Designing a minibinder against a bacterial acyl-CoA thioesterase

A phenylalanine projects from a helix of the target, a bacterial acyl-CoA thioesterase, beside a strand bearing both acidic and basic side chains. A 94-residue minibinder is modelled against this site. All structures and binding effects described here come from computation rather than measurement.

Target sequence: MEAFKRDFPIHTAINVAWGEMDALQHVNNVVYFRYFETARIDFFNQIGLMKTLKTQGIGPILAETKCRYKRPVVFPDTLWVGTKIGELGQDRFTMEYHIYSESQQSITTIGSADVVVFDFKNNCKSQIPAEIRSALLQYQ

Starting binder sequence: MNREEIKRRLIEHITNVAKALGLDWELRYDKEGNPYARIEFISSKGIPIRIDVALLPNGIFLADALSKRDGEMYSTLRYIDTEEELVEFIRRYQ

Predicted structure:
């Protein structure tokens, strides 16, 4: 747990819900993308990208997301979704996710997302604003 | 687009995509009644692949490719603009 928090300064707590279990008593595979989304929005809030979207109309579009299921997650559990930045381009970046399970005391899931920064007012891709780029670099 | 138009366009697109790739497919519905296409095959490396494709109201495809390798499950979810890009995405798994 302590090593995980050190490796992922930005991390998001998620409580597994009973209703997320499938017939095999494991969290349904598609639910993991919702866990990533929660962490992604939390990260965007912390770095100011959601504020930039609201005030300037410049924000993220998800292009692709991936999940590697190392171990199934089961109810009850508290998950910690650690988020960091991988590749950083001019108008896009990758996010990396690791899910730490409290009940299993281990990383159960590895994921990623390809994010494109978009100017919604002009309907085109946008260069990453300088203050956002600085924040993304801090979490590489 | 409404649900009936989404279904019609999905069928047209996936018919073309499946033909271009030489693959079979099946029309399916989620629990809310939304249509999607399921494409299943064995890759050249012997890996079972399942790709589910939906057409969103804005005309964008949403594809979910599921596979199992070395005892682990992998999923890739991608937003795809064109039929040609959808062919390329699926071909990645053949």
């Amino acid at each position: 747990m302590e090593a995980f928090k050190r490796d992922f300064p930005i991390h998001t707590a998620i409580n597994v819900a009973w209703g997320e279990m499938d017939a095999l008593q494991h969290v349904n595979n598609v639910v993991y993308f919702r866990y990533f989304e929660t962490a992604r929005i939390d990260f965007f809030n912390q770095i100011g990208l959601m504020k930039t979207l609201k005030t300037q109309g410049i924000g993220p579009i998800l292009a692709e997301t991936k999940c590697r299921y190392k171990r199934p997650v089961v109810f009850p559990d508290t998950l910690w979704v650690g988020t960091k930045i991988g590749e950083l381009g001019q108008d896009r970046f990758t996010m990396e996710y690791h899910i730490y399970s409290e009940s299993q005391q281990s990383i159960t899931t590895i994921g990623s997302a390809d994010v494109v920064v978009f100017d919604f007012k002009n309907n085109c891709k946008s260069q990453i604003p300088a203050e956002i780029r600085s924040a993304l670099l801090q979490y590489q | 687009m409404n649900r009936e138009e989404i279904k019609r366009r999905l069928i047209e697109h996936i018919t073309n995509v499946a033909k271009a790739l030489g693959l079979d497919w099946e029309l399916r519905y989620d629990k809310e009644g939304n249509p999607y296409a399921r494409i299943e095959f064995i890759s050249s490396k012997g890996i079972p692949i399942r790709i589910d494709v939906a057409l969103l109201p804005n005309g964008i495809f949403l594809a979910d490719a599921l596979s199992k390798r070395d005892g682990e499950m992998y999923s890739t979810l991608r937003y795809i603009d064109t039929e040609e890009e959808l062919v390329e995405f699926i071909r990645r798994y053949q």

The binder's fifth strand pairs with the target strand through backbone hydrogen bonds. Binder Met73, Ser75, Leu77 and Tyr79 lie against a surface that includes target Tyr69, Phe33 and Leu62. The alternating binder residues, Glu72, Tyr74, Thr76 and Arg78, face target Arg68, Lys66 and Glu64, and binder Arg92 reaches that glutamate from the second helix. Every mutation is made in the binder, on the running best, which at first is the starting design.

Is predicted binding increased, decreased or unchanged by arginine in place of Glu72, serine in place of Thr76 and glutamate in place of Leu77?

Result: Decreased. Binder position 72 trades a salt bridge with target Arg68 for a like-charge encounter. Positions 76 and 77 lose packing against target Glu64 and Thr65 respectively, and binder Arg78 loses its salt bridge. Poorer charge matching is a plausible cause, though no mutation is isolated.

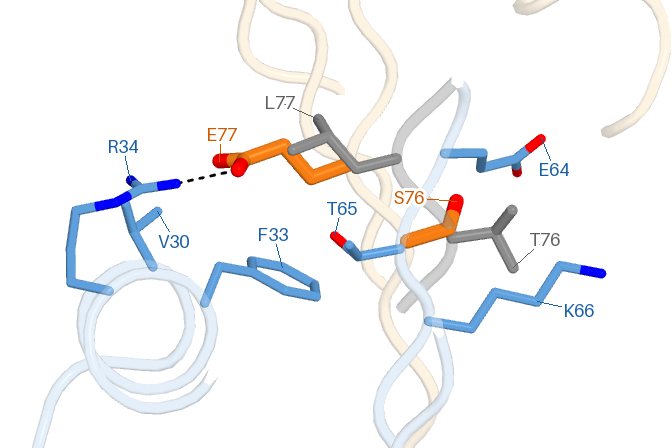
Glutamate in place of Leu77 and serine in place of Thr76 near target Phe33 and Lys66, with old side chains gray, new ones orange and target residues blue. Throughout, dashed lines are the polar contacts of just the one model drawn; the text follows the consensus of the predictions, so the two can differ.

Would the variant with histidine in place of Leu77 be preferred over the running best?

Result: Yes, it is predicted to bind better. Histidine keeps the contact with target Phe33 and the backbone bond to target Thr65, but no longer packs against that threonine. Binder Glu72 gains a contact with target Lys70. A small ring may suit the phenylalanine, although the contacts do not clearly explain the gain. His77 is carried forward.

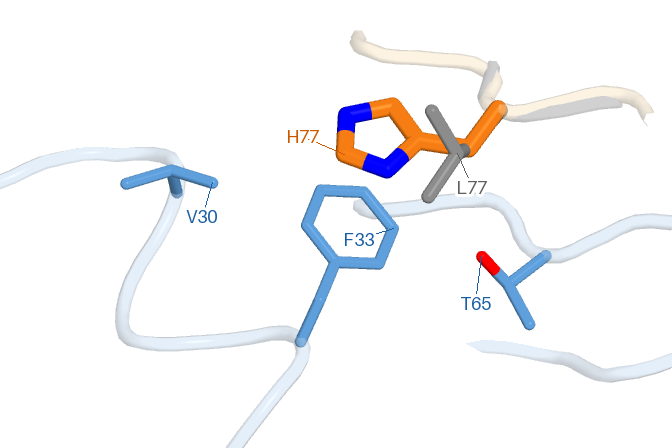
Histidine in place of Leu77, with target Val30, Phe33 and Thr65.

What's the verdict on lysine in place of Leu66, leucine in place of Arg78 and isoleucine in place of Arg92?

Result: Unfavourable, with much weaker predicted binding. The binder can no longer be placed reliably on the target. Its Leu66, on the fourth strand, only grazes target Asn29 in the running best, whereas both arginines form salt bridges with target Glu64. Removing those charges is the likelier cause.

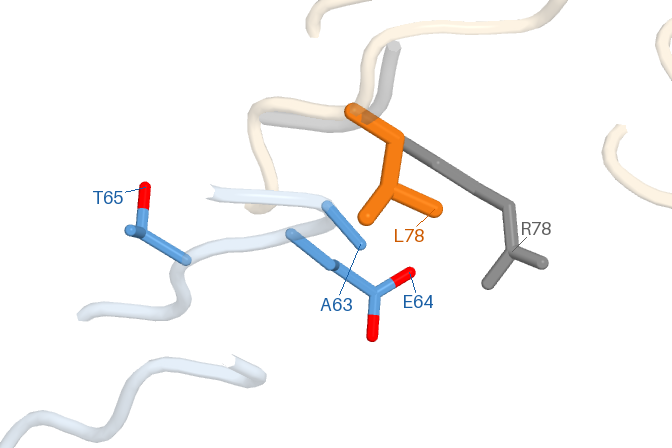
Leucine in place of Arg78, overlaid on the earlier pose beside target Ala63, Glu64 and Thr65.

If phenylalanine in place of Leu66, serine in place of Thr76 and asparagine in place of Arg78 were adopted, would they be worth keeping?

Result: No, predicted binding declines sharply. No dependable complex emerges, so the new contacts are unknown. Binder Thr76 and Arg78 both touch target Glu64 in the running best, and shorter, neutral side chains would probably cover it less well.

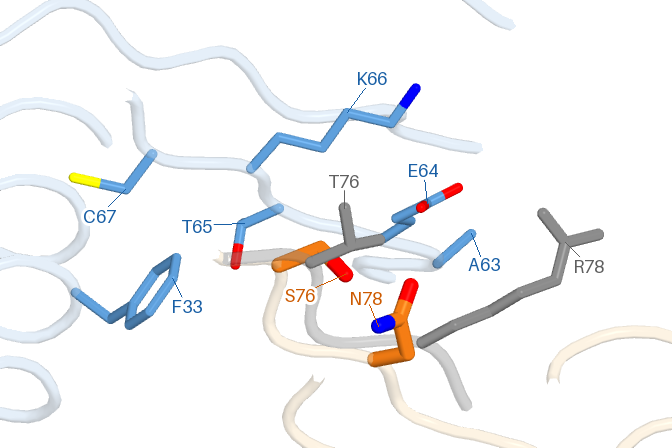
Serine in place of Thr76 and asparagine in place of Arg78, near target Glu64 and Lys66.

Does leucine in place of Arg78, on its own, increase predicted binding, decrease it or leave it unchanged?

Result: Greatly decreased. This mutation alone leaves the binding arrangement uncertain. Arginine both lies against target Glu64 and pairs with its charge, while leucine offers only a hydrocarbon surface. The salt bridge therefore appears to anchor this end of the paired strands.

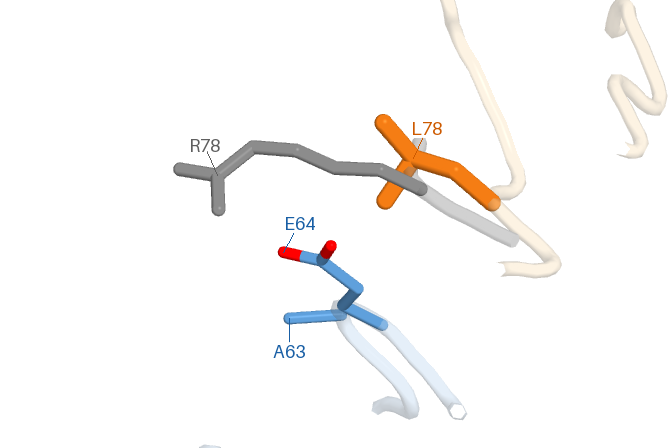
Leucine in place of Arg78, with target Ala63 and Glu64.

Would a variant with alanine in place of Tyr74, threonine in place of Ser75 and tyrosine in place of Arg78 be preferred for engaging the target?

Result: No, the running best is expected to bind far better. The variant has no trustworthy placement. It removes the binder ring that hydrogen bonds to target Arg68 and adds a branch near target Phe33 and Tyr69, but losing binder Arg78 may be explanation enough.

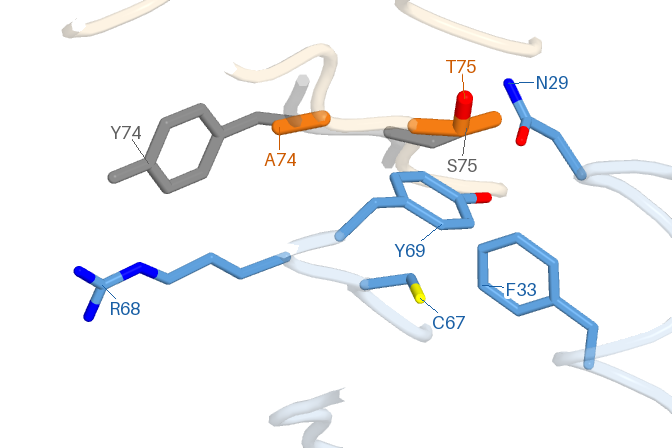
Threonine in place of Ser75 and alanine in place of Tyr74, overlaid on the earlier pose near target Phe33, Arg68 and Tyr69.

What's the verdict on leucine in place of Phe61, lysine in place of Met73 and phenylalanine in place of Tyr93?

Result: Favourable: predicted binding improves. Binder Lys73 preserves methionine's packing and backbone bond with target Tyr69 and adds a hydrogen bond to target Asn29, as a long chain with a polar tip can. Binder positions 61 and 93 make no lasting target contact before or after, but could contribute through the fold. All three mutations are carried forward.

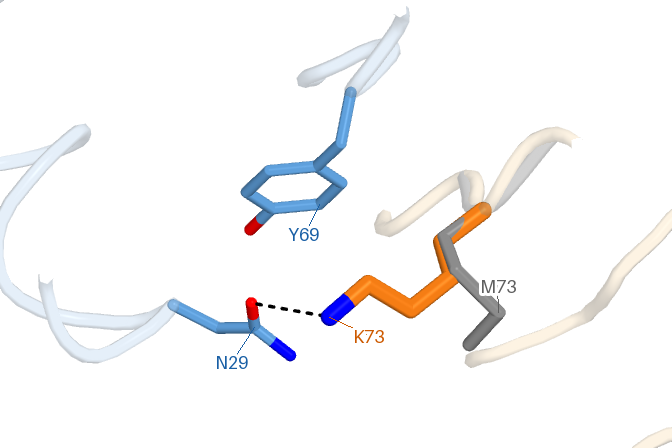
Lysine in place of Met73, with target Asn29 and Tyr69.

Would glutamine in place of Glu72, tyrosine in place of Thr76 and tryptophan in place of Tyr79 be worth keeping?

Result: No, computed binding declines steeply. Glutamine reduces the salt bridge with target Arg68 to a hydrogen bond, and binder Tyr76 touches target Lys66 but not Glu64. Tryptophan spreads across target Leu62, Ala63 and Glu64, yet this wider contact does not rescue the combination.

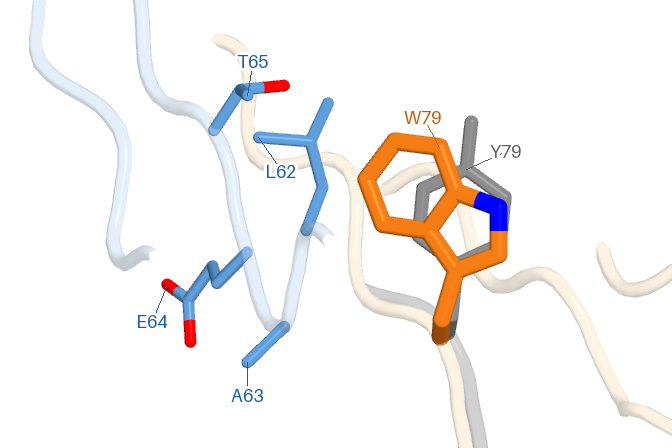
Tryptophan in place of Tyr79, with target Leu62, Ala63 and Glu64.

Is modelled binding increased, decreased or unchanged by methionine in place of Lys73, tryptophan in place of Tyr74 and tyrosine in place of Arg78?

Result: Decreased by a wide margin. There is no convincing docked structure to inspect. The side chains that reach target Asn29 and form a bridge to target Glu64 are gone, and the outcome matches the other replacements of binder Arg78, so little can be inferred about tryptophan itself.

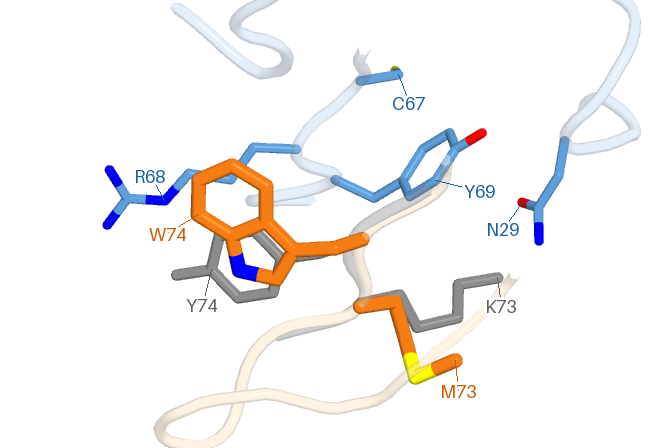
Methionine in place of Lys73 and tryptophan in place of Tyr74, near target Asn29, Arg68 and Tyr69.

Would glutamine in place of Glu72, histidine in place of Tyr74 and lysine in place of Tyr79 be preferred over the running best?

Result: No, the running best is predicted to bind better. Target Arg68 has only a hydrogen bond to binder position 72 where it had a salt bridge, and loses its hydrogen bond to position 74. Binder Lys79 merely brushes target Leu62 and Ala63, without tyrosine's backbone bond. Both ends of the strand seem to loosen.

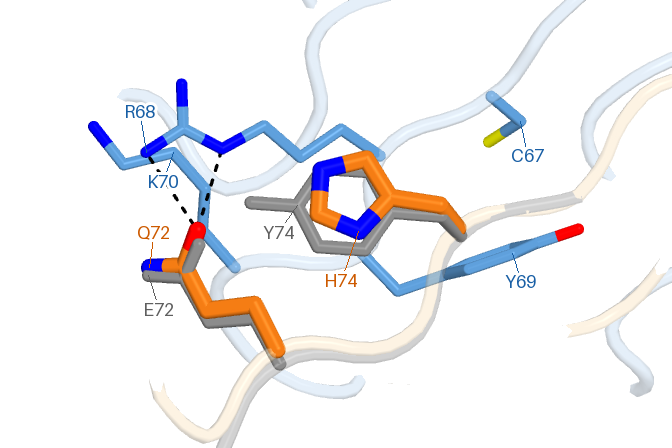
Glutamine in place of Glu72 and histidine in place of Tyr74, near target Arg68 and Lys70.

What's the verdict on aspartate in place of Glu72, arginine in place of Ser75 and isoleucine in place of Thr76?

Result: Unfavourable, with weaker predicted binding. Aspartate retains the salt bridge to target Arg68 but misses Lys70, while the other two positions keep their partners. Binder Lys73 loses its hydrogen bond to target Asn29, perhaps because the bulky, positive arginine on the same strand face displaces it.

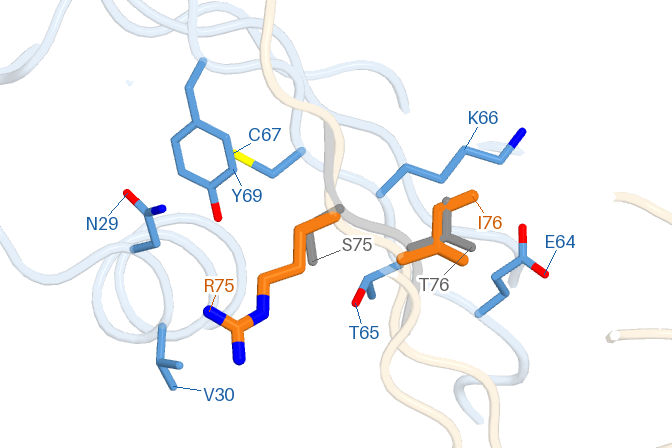
Arginine in place of Ser75 and isoleucine in place of Thr76, near target Asn29, Lys66 and Tyr69.

If leucine in place of His77 were adopted, would it be worth keeping?

Result: Not especially; predicted binding barely changes. Leucine regains packing against target Thr65, and either residue touches target Phe33. Histidine's earlier advantage may thus depend on the surrounding sequence. The running best retains His77.

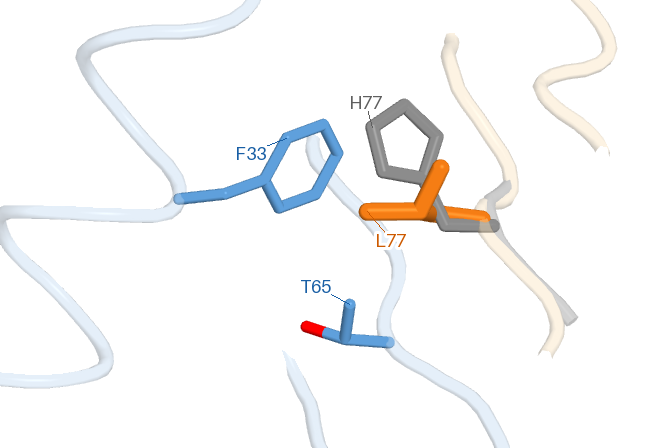
Leucine in place of His77, with target Phe33 and Thr65.

Is expected binding increased, decreased or unchanged by isoleucine in place of Glu72, arginine in place of Tyr79 and isoleucine in place of Arg92?

Result: Strongly decreased. The isoleucines remove salt bridges to target Arg68 and Glu64, and binder Arg79 keeps its backbone bond but leaves target Leu62. Binder Arg92 sits near the like charge of target Lys66 in the running best, but any relief from removing it appears outweighed.

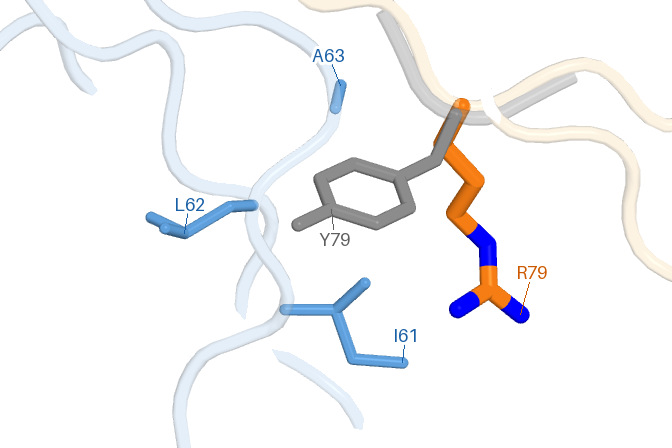
Arginine in place of Tyr79, with target Ile61, Leu62 and Ala63.

Would the variant with arginine in place of Lys73, arginine in place of Tyr79 and lysine in place of Phe89 be preferred?

Result: No, the running best binds far better in the prediction. Binder Arg73 reproduces lysine's contacts, which points to the other mutations. Position 79 shifts from target Leu62 to Ile61, and target Glu64 loses both a faint contact with binder position 89 and its bridge to binder Arg92. A charge at 89 may disturb how the second helix sits.

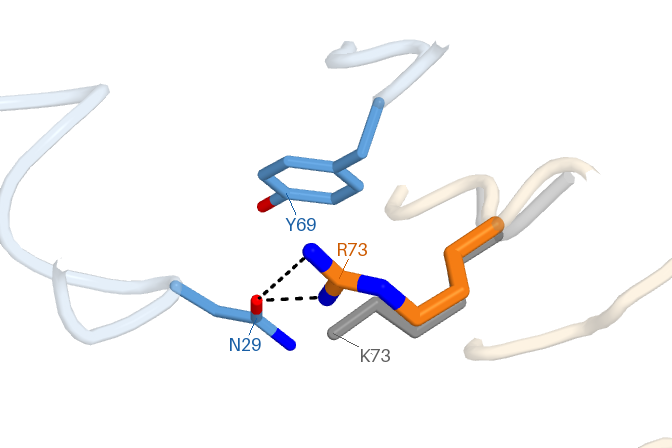
Arginine in place of Lys73, with target Asn29 and Tyr69.

What's the verdict on tyrosine in place of His77?

Result: Unfavourable, with weaker modelled binding. Both residues rest against target Phe33 and make the backbone bond to target Thr65, so the contacts leave the difference unexplained. Since histidine and leucine are both accommodated, tyrosine may simply be too large.

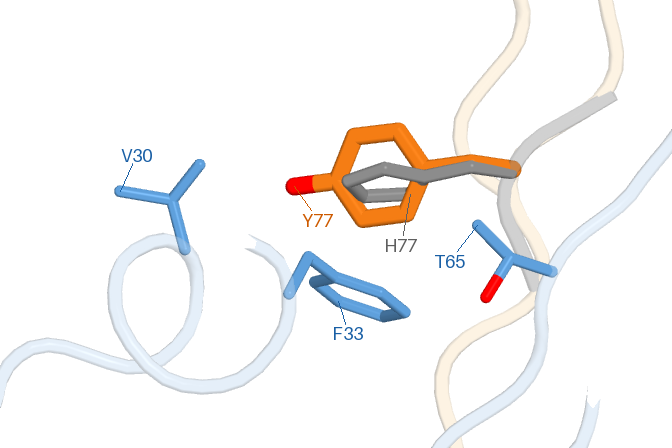
Tyrosine in place of His77, with target Val30, Phe33 and Thr65.

If glutamate in place of Asp24, methionine in place of Asp64 and isoleucine in place of Thr76 were adopted, would they be worth keeping?

Result: Yes, predicted binding improves. Like threonine, isoleucine lies against target Glu64 and Lys66, and binder Ser75 gains a hydrogen bond to target Tyr69. Binder positions 24, in a loop, and 64, on the fourth strand, have no persistent target contact in either form. Isoleucine favours strands and may cover its partners' hydrocarbon stems better, but it also appears in an earlier losing variant and cannot take sole credit. All three are carried forward.

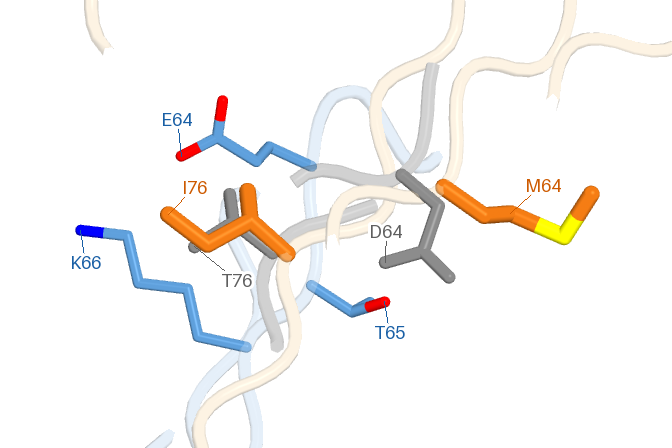
Isoleucine in place of Thr76 and methionine in place of Asp64, near target Glu64, Thr65 and Lys66.

Is predicted binding increased, decreased or unchanged by glutamine in place of Glu72, leucine in place of Ile76 and tyrosine in place of His77?

Result: Greatly decreased. The binder's position on the target becomes unresolved. Tyrosine at 77 is unfavourable alone, and losing the charge opposite target Arg68 while reshaping the side chain beside target Glu64 and Lys66 may compound the harm.

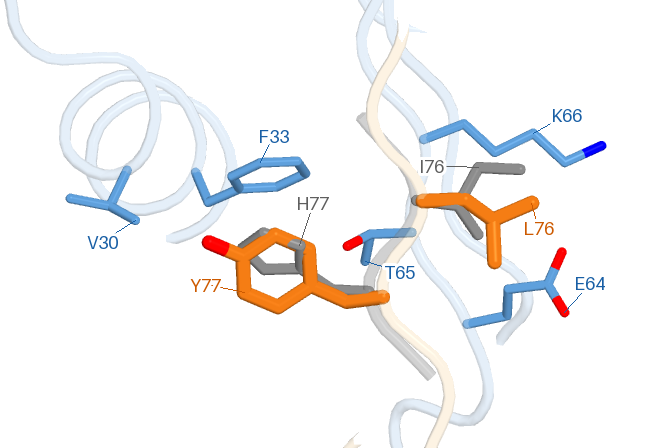
Tyrosine in place of His77 and leucine in place of Ile76, near target Phe33, Glu64 and Lys66.

The overall best design carries Glu24, Leu61, Met64, Lys73, Ile76, His77 and Phe93. It is predicted to bind far better than the start, with a confidently modelled interface.

Final binder sequence: MNREEIKRRLIEHITNVAKALGLEWELRYDKEGNPYARIEFISSKGIPIRIDVALLPNGILLAMALSKRDGEKYSIHRYIDTEEELVEFIRRFQ

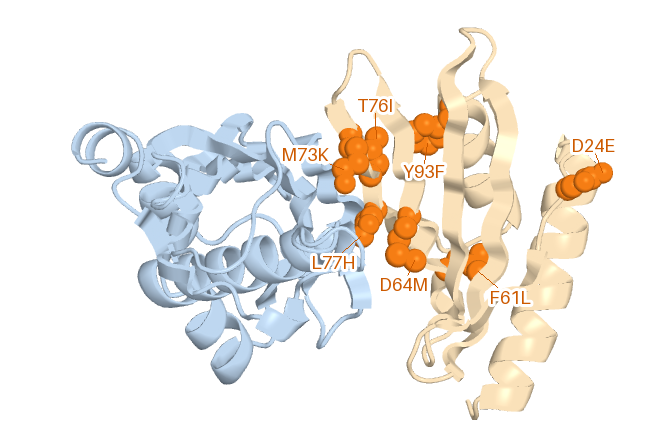
The whole final complex, with the target pale blue, the binder pale orange and side chains that differ from the start as orange spheres.

The predictions favour a binder strand that hydrogen bonds to the backbone of target Ala63, Thr65, Cys67 and Tyr69, with complementary charges at each end. The clearest requirement is binder Arg78 opposite target Glu64. Evidence from combined mutations also supports binder Arg92 beside that glutamate, binder Glu72 and Tyr74 at target Arg68, and binder Tyr79 on target Leu62.

Between the ends, the favoured binder has a long hydrogen-bond donor at 73 to reach target Asn29, a small serine at 75, isoleucine at 76, and a medium-sized histidine or leucine at 77 against target Phe33. The predictions argue against replacing binder Arg78 or putting tyrosine at 77 and, less directly, against removing the negative charge at 72 or introducing positive side chains at 75, 79 or 89.